Q: What is the target, and what is its site like?

A: It is an anti-anti-sigma factor from Paraoerskovia marina. The site is a mostly helical surface mixing hydrophobic and polar side chains.

Q: The target sequence is: MKRVHYLGSRPGIVLREREGESVVELWGEIDISLRAEAGEVMSDAVERGLPVVLDTRKVAFMDSTGIAFLVQFVTLGRERGFSVALPDPPAAVVDVLEIVGVQGLFATGPRVIRRQSA

The starting binder, a nanobody, is: QVQLVESGGGLVQAGGSLRLSCTASGRTSGIAVMAWFRQAPGKEREFLATVLVVGDEPYYMDSVKGRFTISRDKGKNTVYLQMDSLKPEDTAVYYCTAFRLFSPPFIYWGQGTQVTVSS

Folding the sequences together gives this model.
């Protein structure tokens, strides 16, 4: 009899397939313990070749390893031709991005160019 | 292990220009981002500009956009900060950083170079 892993009480990273995009959901405390799962998600995102949305809204804590996961998604996106967005990150994520100076990598996500006074 | 060495700081009059450089050495493969910060006396460290190595894509804080330009040497071990139209408010120690992927430590800092803008 197989045991089902209980995912509701531990941190995680998964790719959720959505129409026209890959939603990468991260939650809980993000650190080196998620390296294998992050690698699998990155590989899956590359194979799909669709825009990636990094959903960090349920992240409670992120260390520099977690930031490295996010930067690596951006690097892969630039190399393989898919966009990467980080919408509405929580303060726990924003603060670390700013401390290390990589927040600008995510400022170039999907843009709405509004033409006014034309 | 990565070492970062900044140079090009000094004293300049308001309205002048300086070009800072930062050379990375050691285990430089895997550097994905290089950036510049500054810290004025009694203030928190301030992010200024970043460049994503793949594609050479720059990003600037509004406070320096249009006056500062980040760029890289094609050999990819050196990043520059061209600073134009300098103001006394730009007086600070300027730090280079590198973000290297794959294993900790991910963040590396230089020792800093002093920029002093006189009125």
């Amino acid at each position: 009899m197989k045991r089902v892993h209980y995912l509701g009480s531990r941190p995680g990273i998964v790719l959720r397939e959505r129409e026209g995009e890959s939603v990468v959901e991260l939650w809980g405390e993000i650190d080196i313990s998620l390296r294998a799962e992050a690698g699998e998600v990155m590989s899956d995102a590359v194979e799909r070749g669709l825009p990636v949305v990094l959903d960090t809204r349920k992240v409670a804590f992120m260390d520099s390893t977690g930031i490295a996961f996010l930067v690596q998604f951006v690097t892969l996106g630039r190399e393989r031709g898919f966009s990467v967005a980080l919408p509405d990150p929580p303060a726990a994520v924003v603060d670390v991005l700013e401390i290390v100076g990589v927040q600008g990598l995510f400022a170039t996500g999907p843009r709405v160019i509004r033409r006014q006074s034309a | 292990q990565v070492q970062l060495v900044e140079s090009g700081g000094g004293l300049v009059q308001a309205g002048g220009s300086l070009r800072l450089s930062c050379t990375a050495s050691g285990r430089t493969s895997g550097i994905a981002v290089m950036a510049w910060f500054r810290q004025a006396p009694g203030k928190e460290r301030e992010f200024l500009a970043t460049v994503l190595v793949v594609g050479d894509e720059p990003y600037y804080m509004d406070s320096v956009k249009g006056r500062f330009t980040i760029s890289r040497d094609k050999g990819k071990n050196t990043v520059y900060l061209q600073m134009d139209s300098l103001k006394p408010e730009d007086t600070a120690v300027y730090y280079c950083t590198a973000f290297r992927l794959f294993s900790p430590p991910f963040i590396y800092w230089g020792q800093g170079t002093q920029v002093t803008v006189s009125s």

How do they meet?

A: Every structure here is predicted, and each outcome comes from comparing computed interfaces, not from measurement. Numbering is sequential along each chain.

The binder's CDR3 loop lays F99, L101, F106 and I107 over a target patch including A68, V71 and V100. In CDR2, L52 and V54 touch target R78, and E57 forms a salt bridge with it. This design is our first reference, meaning the best binder so far, on which each step is made.

Q: What comes of P to D at position 104 with F to P at position 106?

A: Predicted binding is about unchanged, so the reference stays. Position 104 has no stable target contact either way. Binder F106 touches target S64, T65 and A68, while proline reaches only S64. New contacts, including binder F102 against target A68 and F69, may compensate.

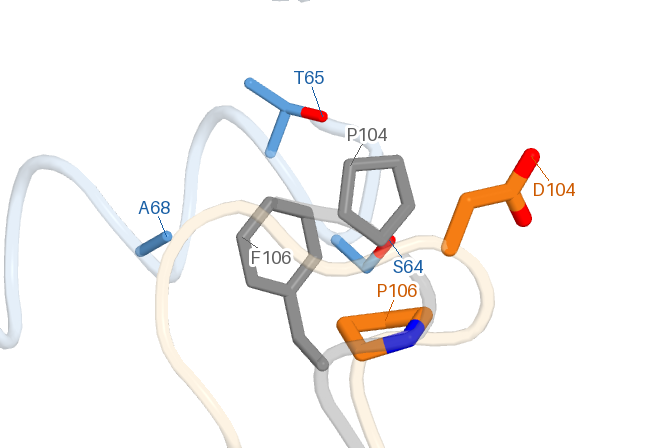
Mutations P to D at position 104 and F to P at position 106, with old side chains gray, new ones orange and target S64, T65 and A68 blue. Here and below, any dashes link polar atoms that lie close in one sampled model; the description keeps to bonds found in a majority of the models.

Q: And P to D at position 104 alone?

A: It is predicted to bind worse. Aspartate finds no steady partner, and despite gains elsewhere, binder F47 loses target Q103 and binder F106 loses target A68. The effect may be indirect, through loop shape.

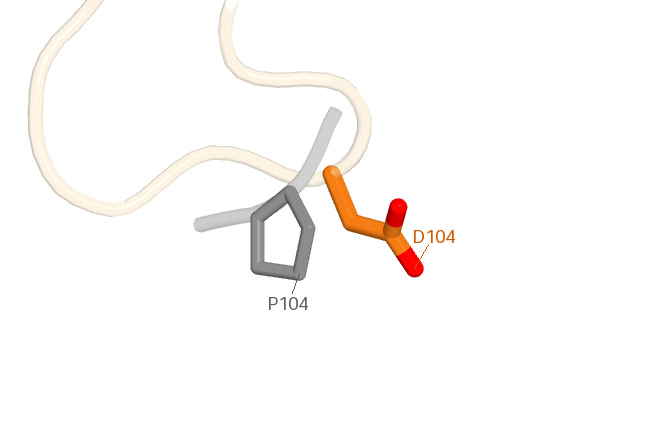
The mutation P to D at position 104, with no target residue near enough to draw.

Q: What about F to P at position 106 with I to F at position 107?

A: Predicted binding is greatly reduced. The original pair touches target S64, T65, A68 and V100, but the variant cannot be placed reliably, so its contacts are unknown.

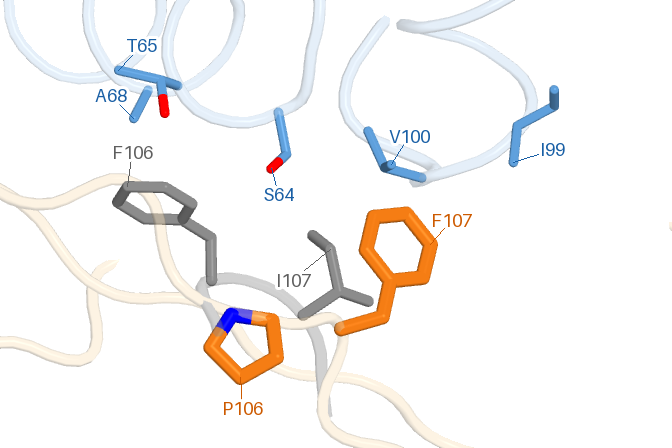
Mutations F to P at position 106 and I to F at position 107, overlaid on the reference pose near target S64, A68 and V100.

Q: And V to P at position 54 with F to P at position 106?

A: This pair is predicted to bind far worse, with no dependable pose. Binder V54 normally rests against target T75 and R78. Prolines restrict the backbone and could distort both CDR2 and CDR3.

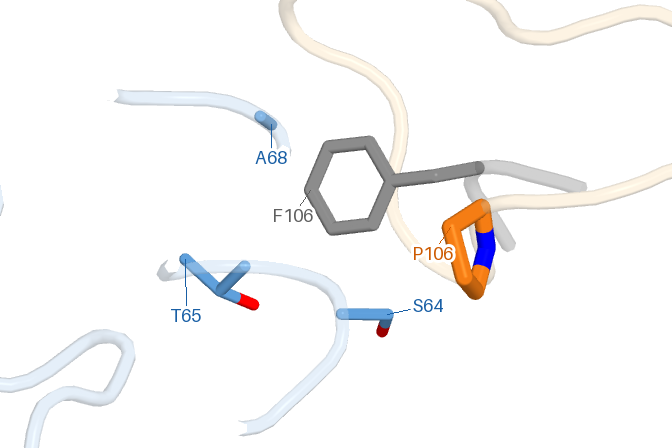
The mutation F to P at position 106, beside target S64, T65 and A68.

Q: What does I to F at position 107 do alone?

A: Predicted binding is improved, and this becomes the reference. The binder shifts: where isoleucine touches target V100, phenylalanine lies against target R35, A38 and G39. Its broad ring plausibly suits the shallow surface left by alanine and glycine. This also suggests that proline 106 is the liability when these mutations are paired.

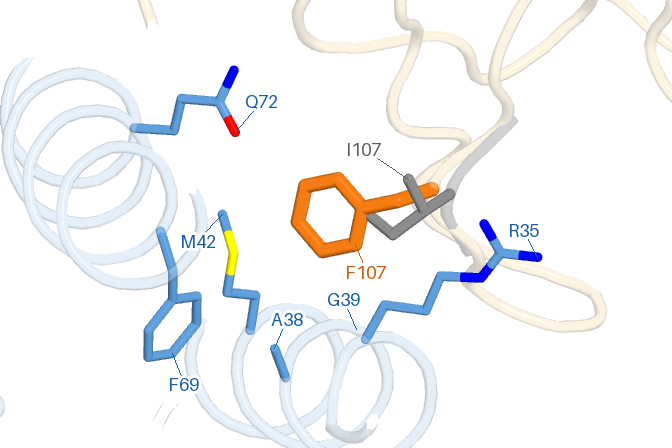
The mutation I to F at position 107 near target R35, A38 and G39, with the old binder overlaid on the new pose.

Q: How does P to A at position 105 fare?

A: It is predicted to bind much worse. Proline has no lasting contact, and alanine only grazes target G39, E40 and S43, so contacts do not explain the loss.

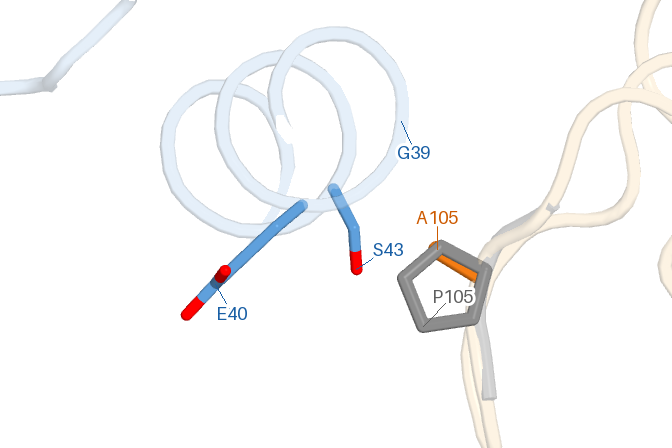
The mutation P to A at position 105, beside target G39, E40 and S43.

Q: And P to D at position 105?

A: Predicted binding is sharply reduced. Aspartate makes no stable contact either, and the pose moves, bringing binder E57 against target R78. Both replacements may cost CDR3 a shape that proline's rigid ring supports.

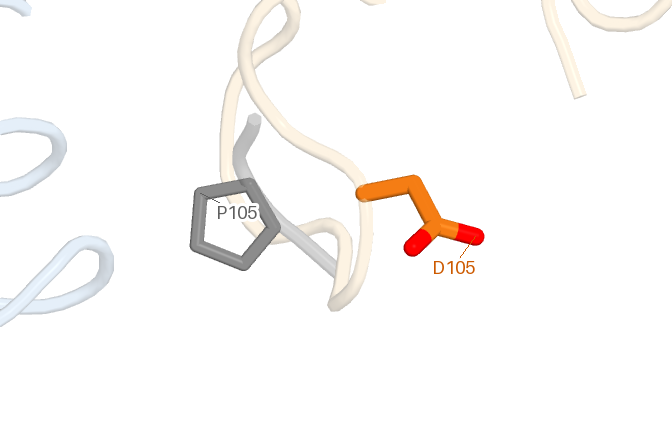
The mutation P to D at position 105, with the old binder overlaid on the new pose.

Q: What follows from F to L at both positions 99 and 102?

A: Predicted binding is essentially unchanged, and neither mutation is kept. In a shifted pose, position 99 trades target G39 and M42 for A68 and V71, while position 102 loses target E47. Gains such as a hydrogen bond from binder S103 to target R35 may balance this.

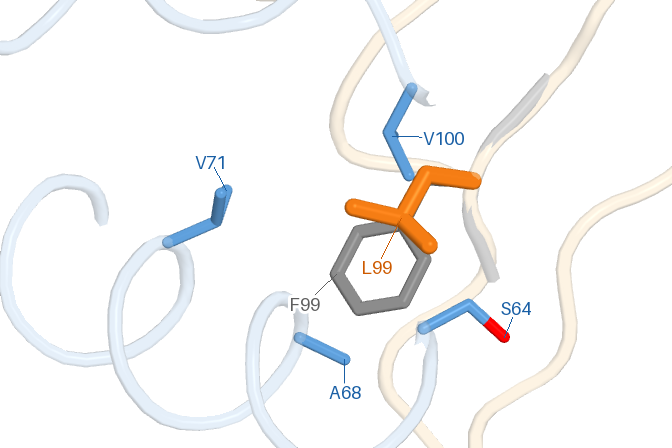
The mutation F to L at position 99 near target A68 and V71, with the old binder overlaid on the new pose.

Q: What about V to R at position 54 with Y to R at position 59?

A: The pair is predicted to bind better, and both join F107 in the reference. Position 54 gives up contact with target E79 and sits near target R80. Position 59 keeps target V71 and L105, loses V102 and lies near target R78. Arginine's long stem can cover hydrophobic groups, but like charges ordinarily repel, so the contacts do not explain the gain. Neither mutation can be credited alone.

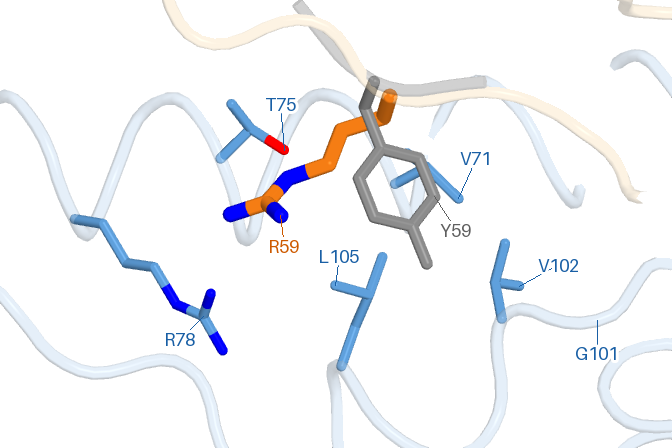
The mutation Y to R at position 59, beside target V71, R78 and L105.

Q: And L to I at position 101 with F to I at position 102?

A: Predicted binding is much reduced, and the pose is uncertain. Both original residues touch target S43 and V46; binder F102 also reaches target E47 and has a backbone hydrogen bond with target S43. Isoleucine branches nearer the backbone and may fit poorly against this helix.

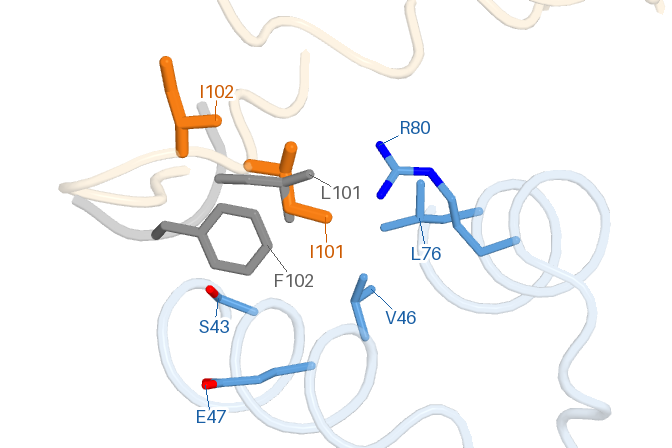
Mutations L to I at position 101 and F to I at position 102, beside target S43, V46 and E47.

Q: How about S to D at position 103 with F to P at position 106?

A: This variant is predicted to bind far worse and has no reliable placement. Binder S103 has no steady partner, but binder F106 now covers target G39 and E40. Losing that ring, or adding negative charge near an acidic helix, could be responsible.

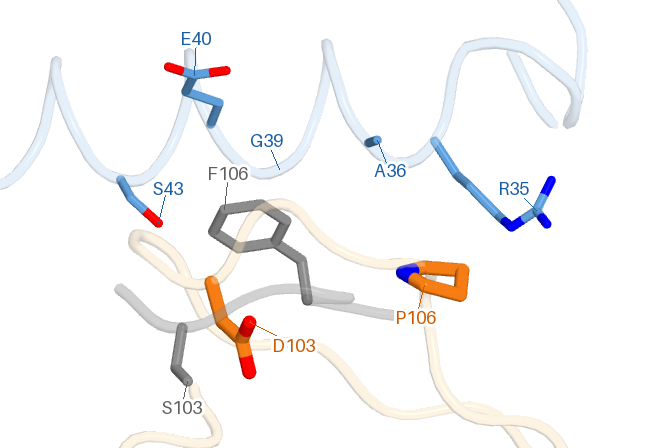
Mutations S to D at position 103 and F to P at position 106, overlaid on the reference pose near target G39 and E40.

Q: What if a step combines R to K at position 54 and L to I at position 101?

A: Predicted binding is greatly reduced, leaving no trustworthy pose. Charge near target R80 and hydrophobicity near target V46 are conserved, so shape probably matters at one or both positions.

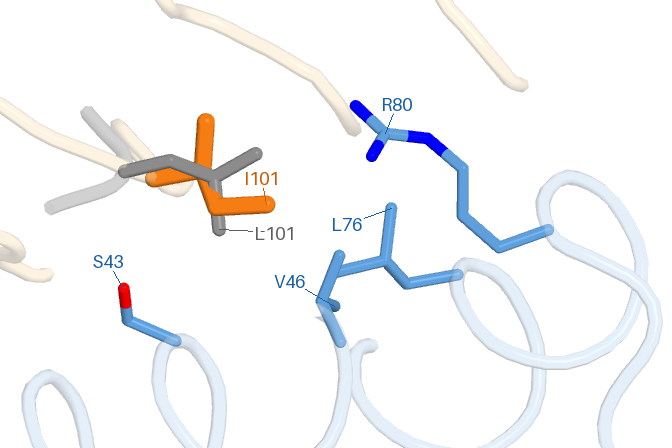
The mutation L to I at position 101, beside target S43 and V46.

Q: And L to P at position 52?

A: It is predicted to bind much worse. Proline keeps leucine's contacts with target T75 and E79, but hydrogen bonds vanish between binder T50 and target Q72, and between binder F102 and target S43. Backbone strain may spread across the interface, outweighing some new packing elsewhere.

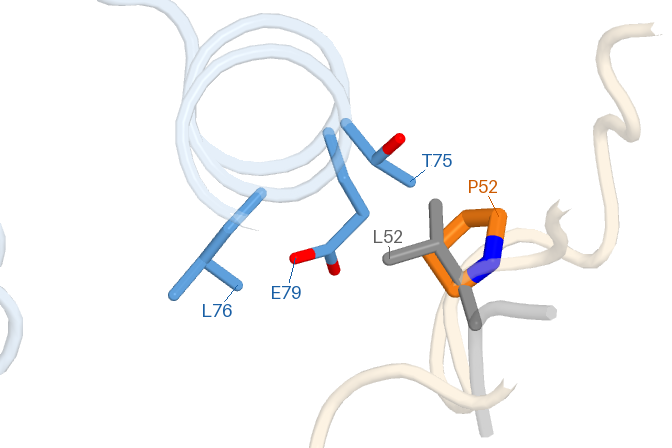
The mutation L to P at position 52, beside target T75, L76 and E79.

Q: What comes of V to Y at position 33 with F to N at position 106?

A: Predicted binding is strongly reduced, and the binder's placement is unclear. In CDR1, tyrosine may crowd target Q72, which valine touches, while asparagine may poorly replace the ring over target G39 and E40.

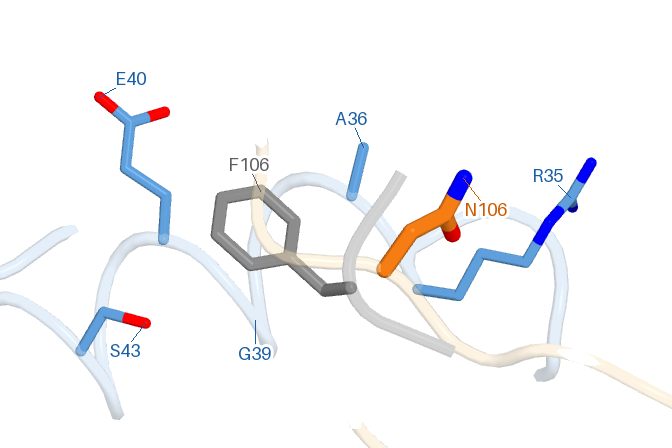
The mutation F to N at position 106, overlaid on the reference pose near target G39 and E40.

Q: And L to H at position 52 with E to W at position 57?

A: Together they are predicted to bind far worse, without a credible pose. Histidine may disturb leucine's fit against target T75 and E79, or tryptophan may be too bulky where glutamate only brushes target T75 and R78.

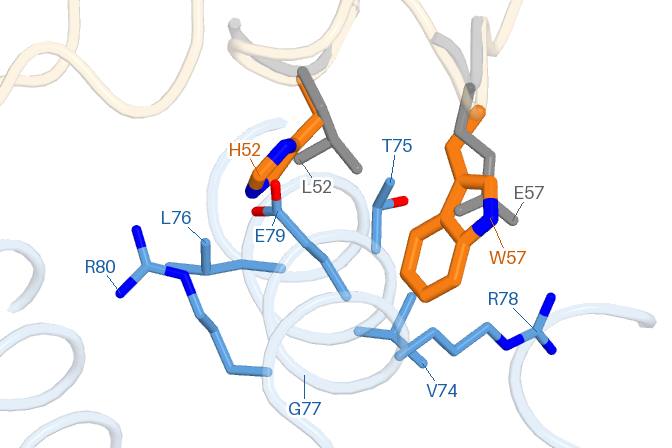
Mutations L to H at position 52 and E to W at position 57, overlaid on the reference pose near target T75, R78 and E79.

Q: What about E to D at position 57 with F to P at position 106?

A: Predicted binding is heavily reduced, and no clear pose emerges. Binder E57 is peripheral, which makes losing the ring at target G39 and E40 a plausible cause, though this step does not isolate it.

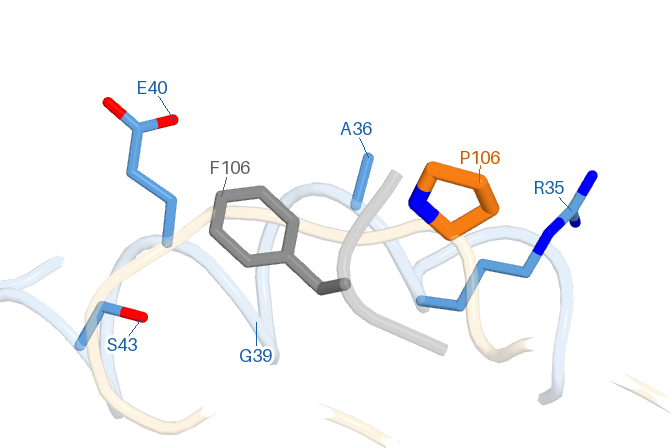
The mutation F to P at position 106, overlaid on the reference pose near target G39 and E40.

Q: How does F to T at position 102 fare?

A: It is predicted to bind much worse. Threonine keeps none of the contacts with target S43, V46 and E47. The pose shifts, and binder F47 loses target S64 and A68, suggesting that the ring at 102 helps seat the whole nanobody.

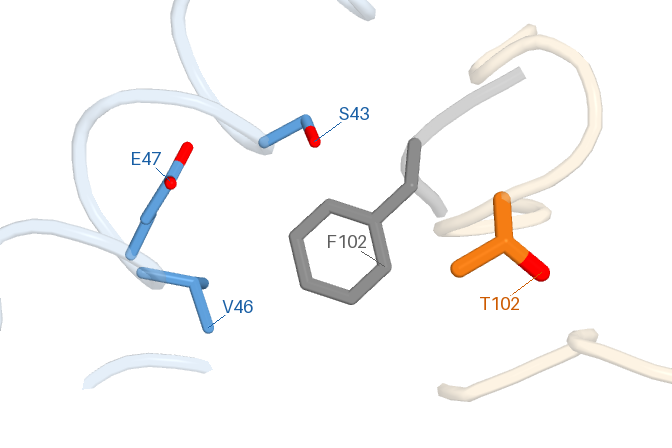
The mutation F to T at position 102, beside target S43, V46 and E47.

Q: And R to Y at position 54?

A: Predicted binding is greatly reduced, with no dependable placement. Removing a positive charge near target R80 might be expected to help, so the contacts leave this unexplained.

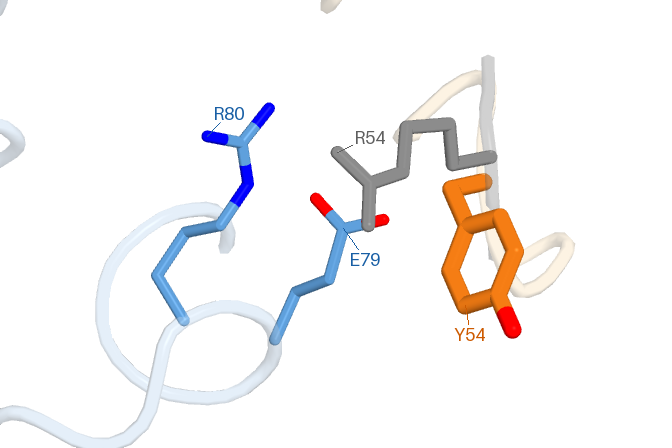
The mutation R to Y at position 54, overlaid on the reference pose near target E79 and R80.

Q: What does F to G at position 107 do?

A: The variant is predicted to bind far worse, and its pose is unresolved. Phenylalanine lies against target R35, A38, G39 and F69. Glycine has no side chain to fill that space and may also loosen the loop.

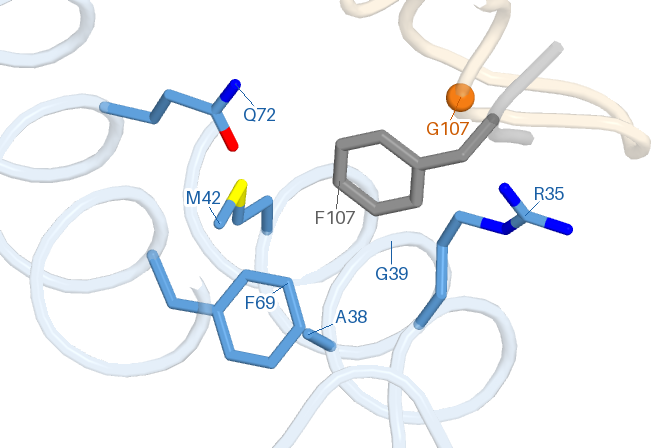
The mutation F to G at position 107, beside target R35, A38, G39 and F69.

Q: Which design is best overall?

A: The one carrying V to R at position 54, Y to R at position 59 and I to F at position 107. It is predicted to bind far better than the start, with a confidently modelled interface.

Its sequence is: QVQLVESGGGLVQAGGSLRLSCTASGRTSGIAVMAWFRQAPGKEREFLATVLVRGDEPRYMDSVKGRFTISRDKGKNTVYLQMDSLKPEDTAVYYCTAFRLFSPPFFYWGQGTQVTVSS

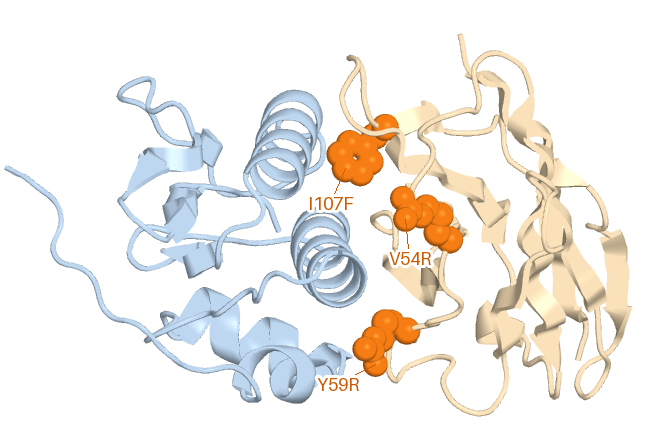
The final complex, with the target pale blue, the binder pale orange and the mutated side chains as orange spheres.

Q: So what does this target want from a binder?

A: The predictions favor a hydrophobic CDR3 along the target helix from R35 to E47. Single mutations support aromatic rings at binder positions 107 and 102, and proline at 105. Keeping binder L101 and F106 also looks sensible, though that evidence comes from paired mutations.

In CDR2, they favor leucine at 52, against target T75 and E79, and the arginine pair at 54 and 59, despite nearby positive charges. The modelled framework contributes too: binder F37 and F47 cover target A68, while binder T50 hydrogen-bonds to target Q72.

The predictions argue against small replacements for the rings at binder positions 102 and 107, proline at 52, tyrosine at 54, and alanine or aspartate at 105. Most combinations containing proline at 106 also fare poorly.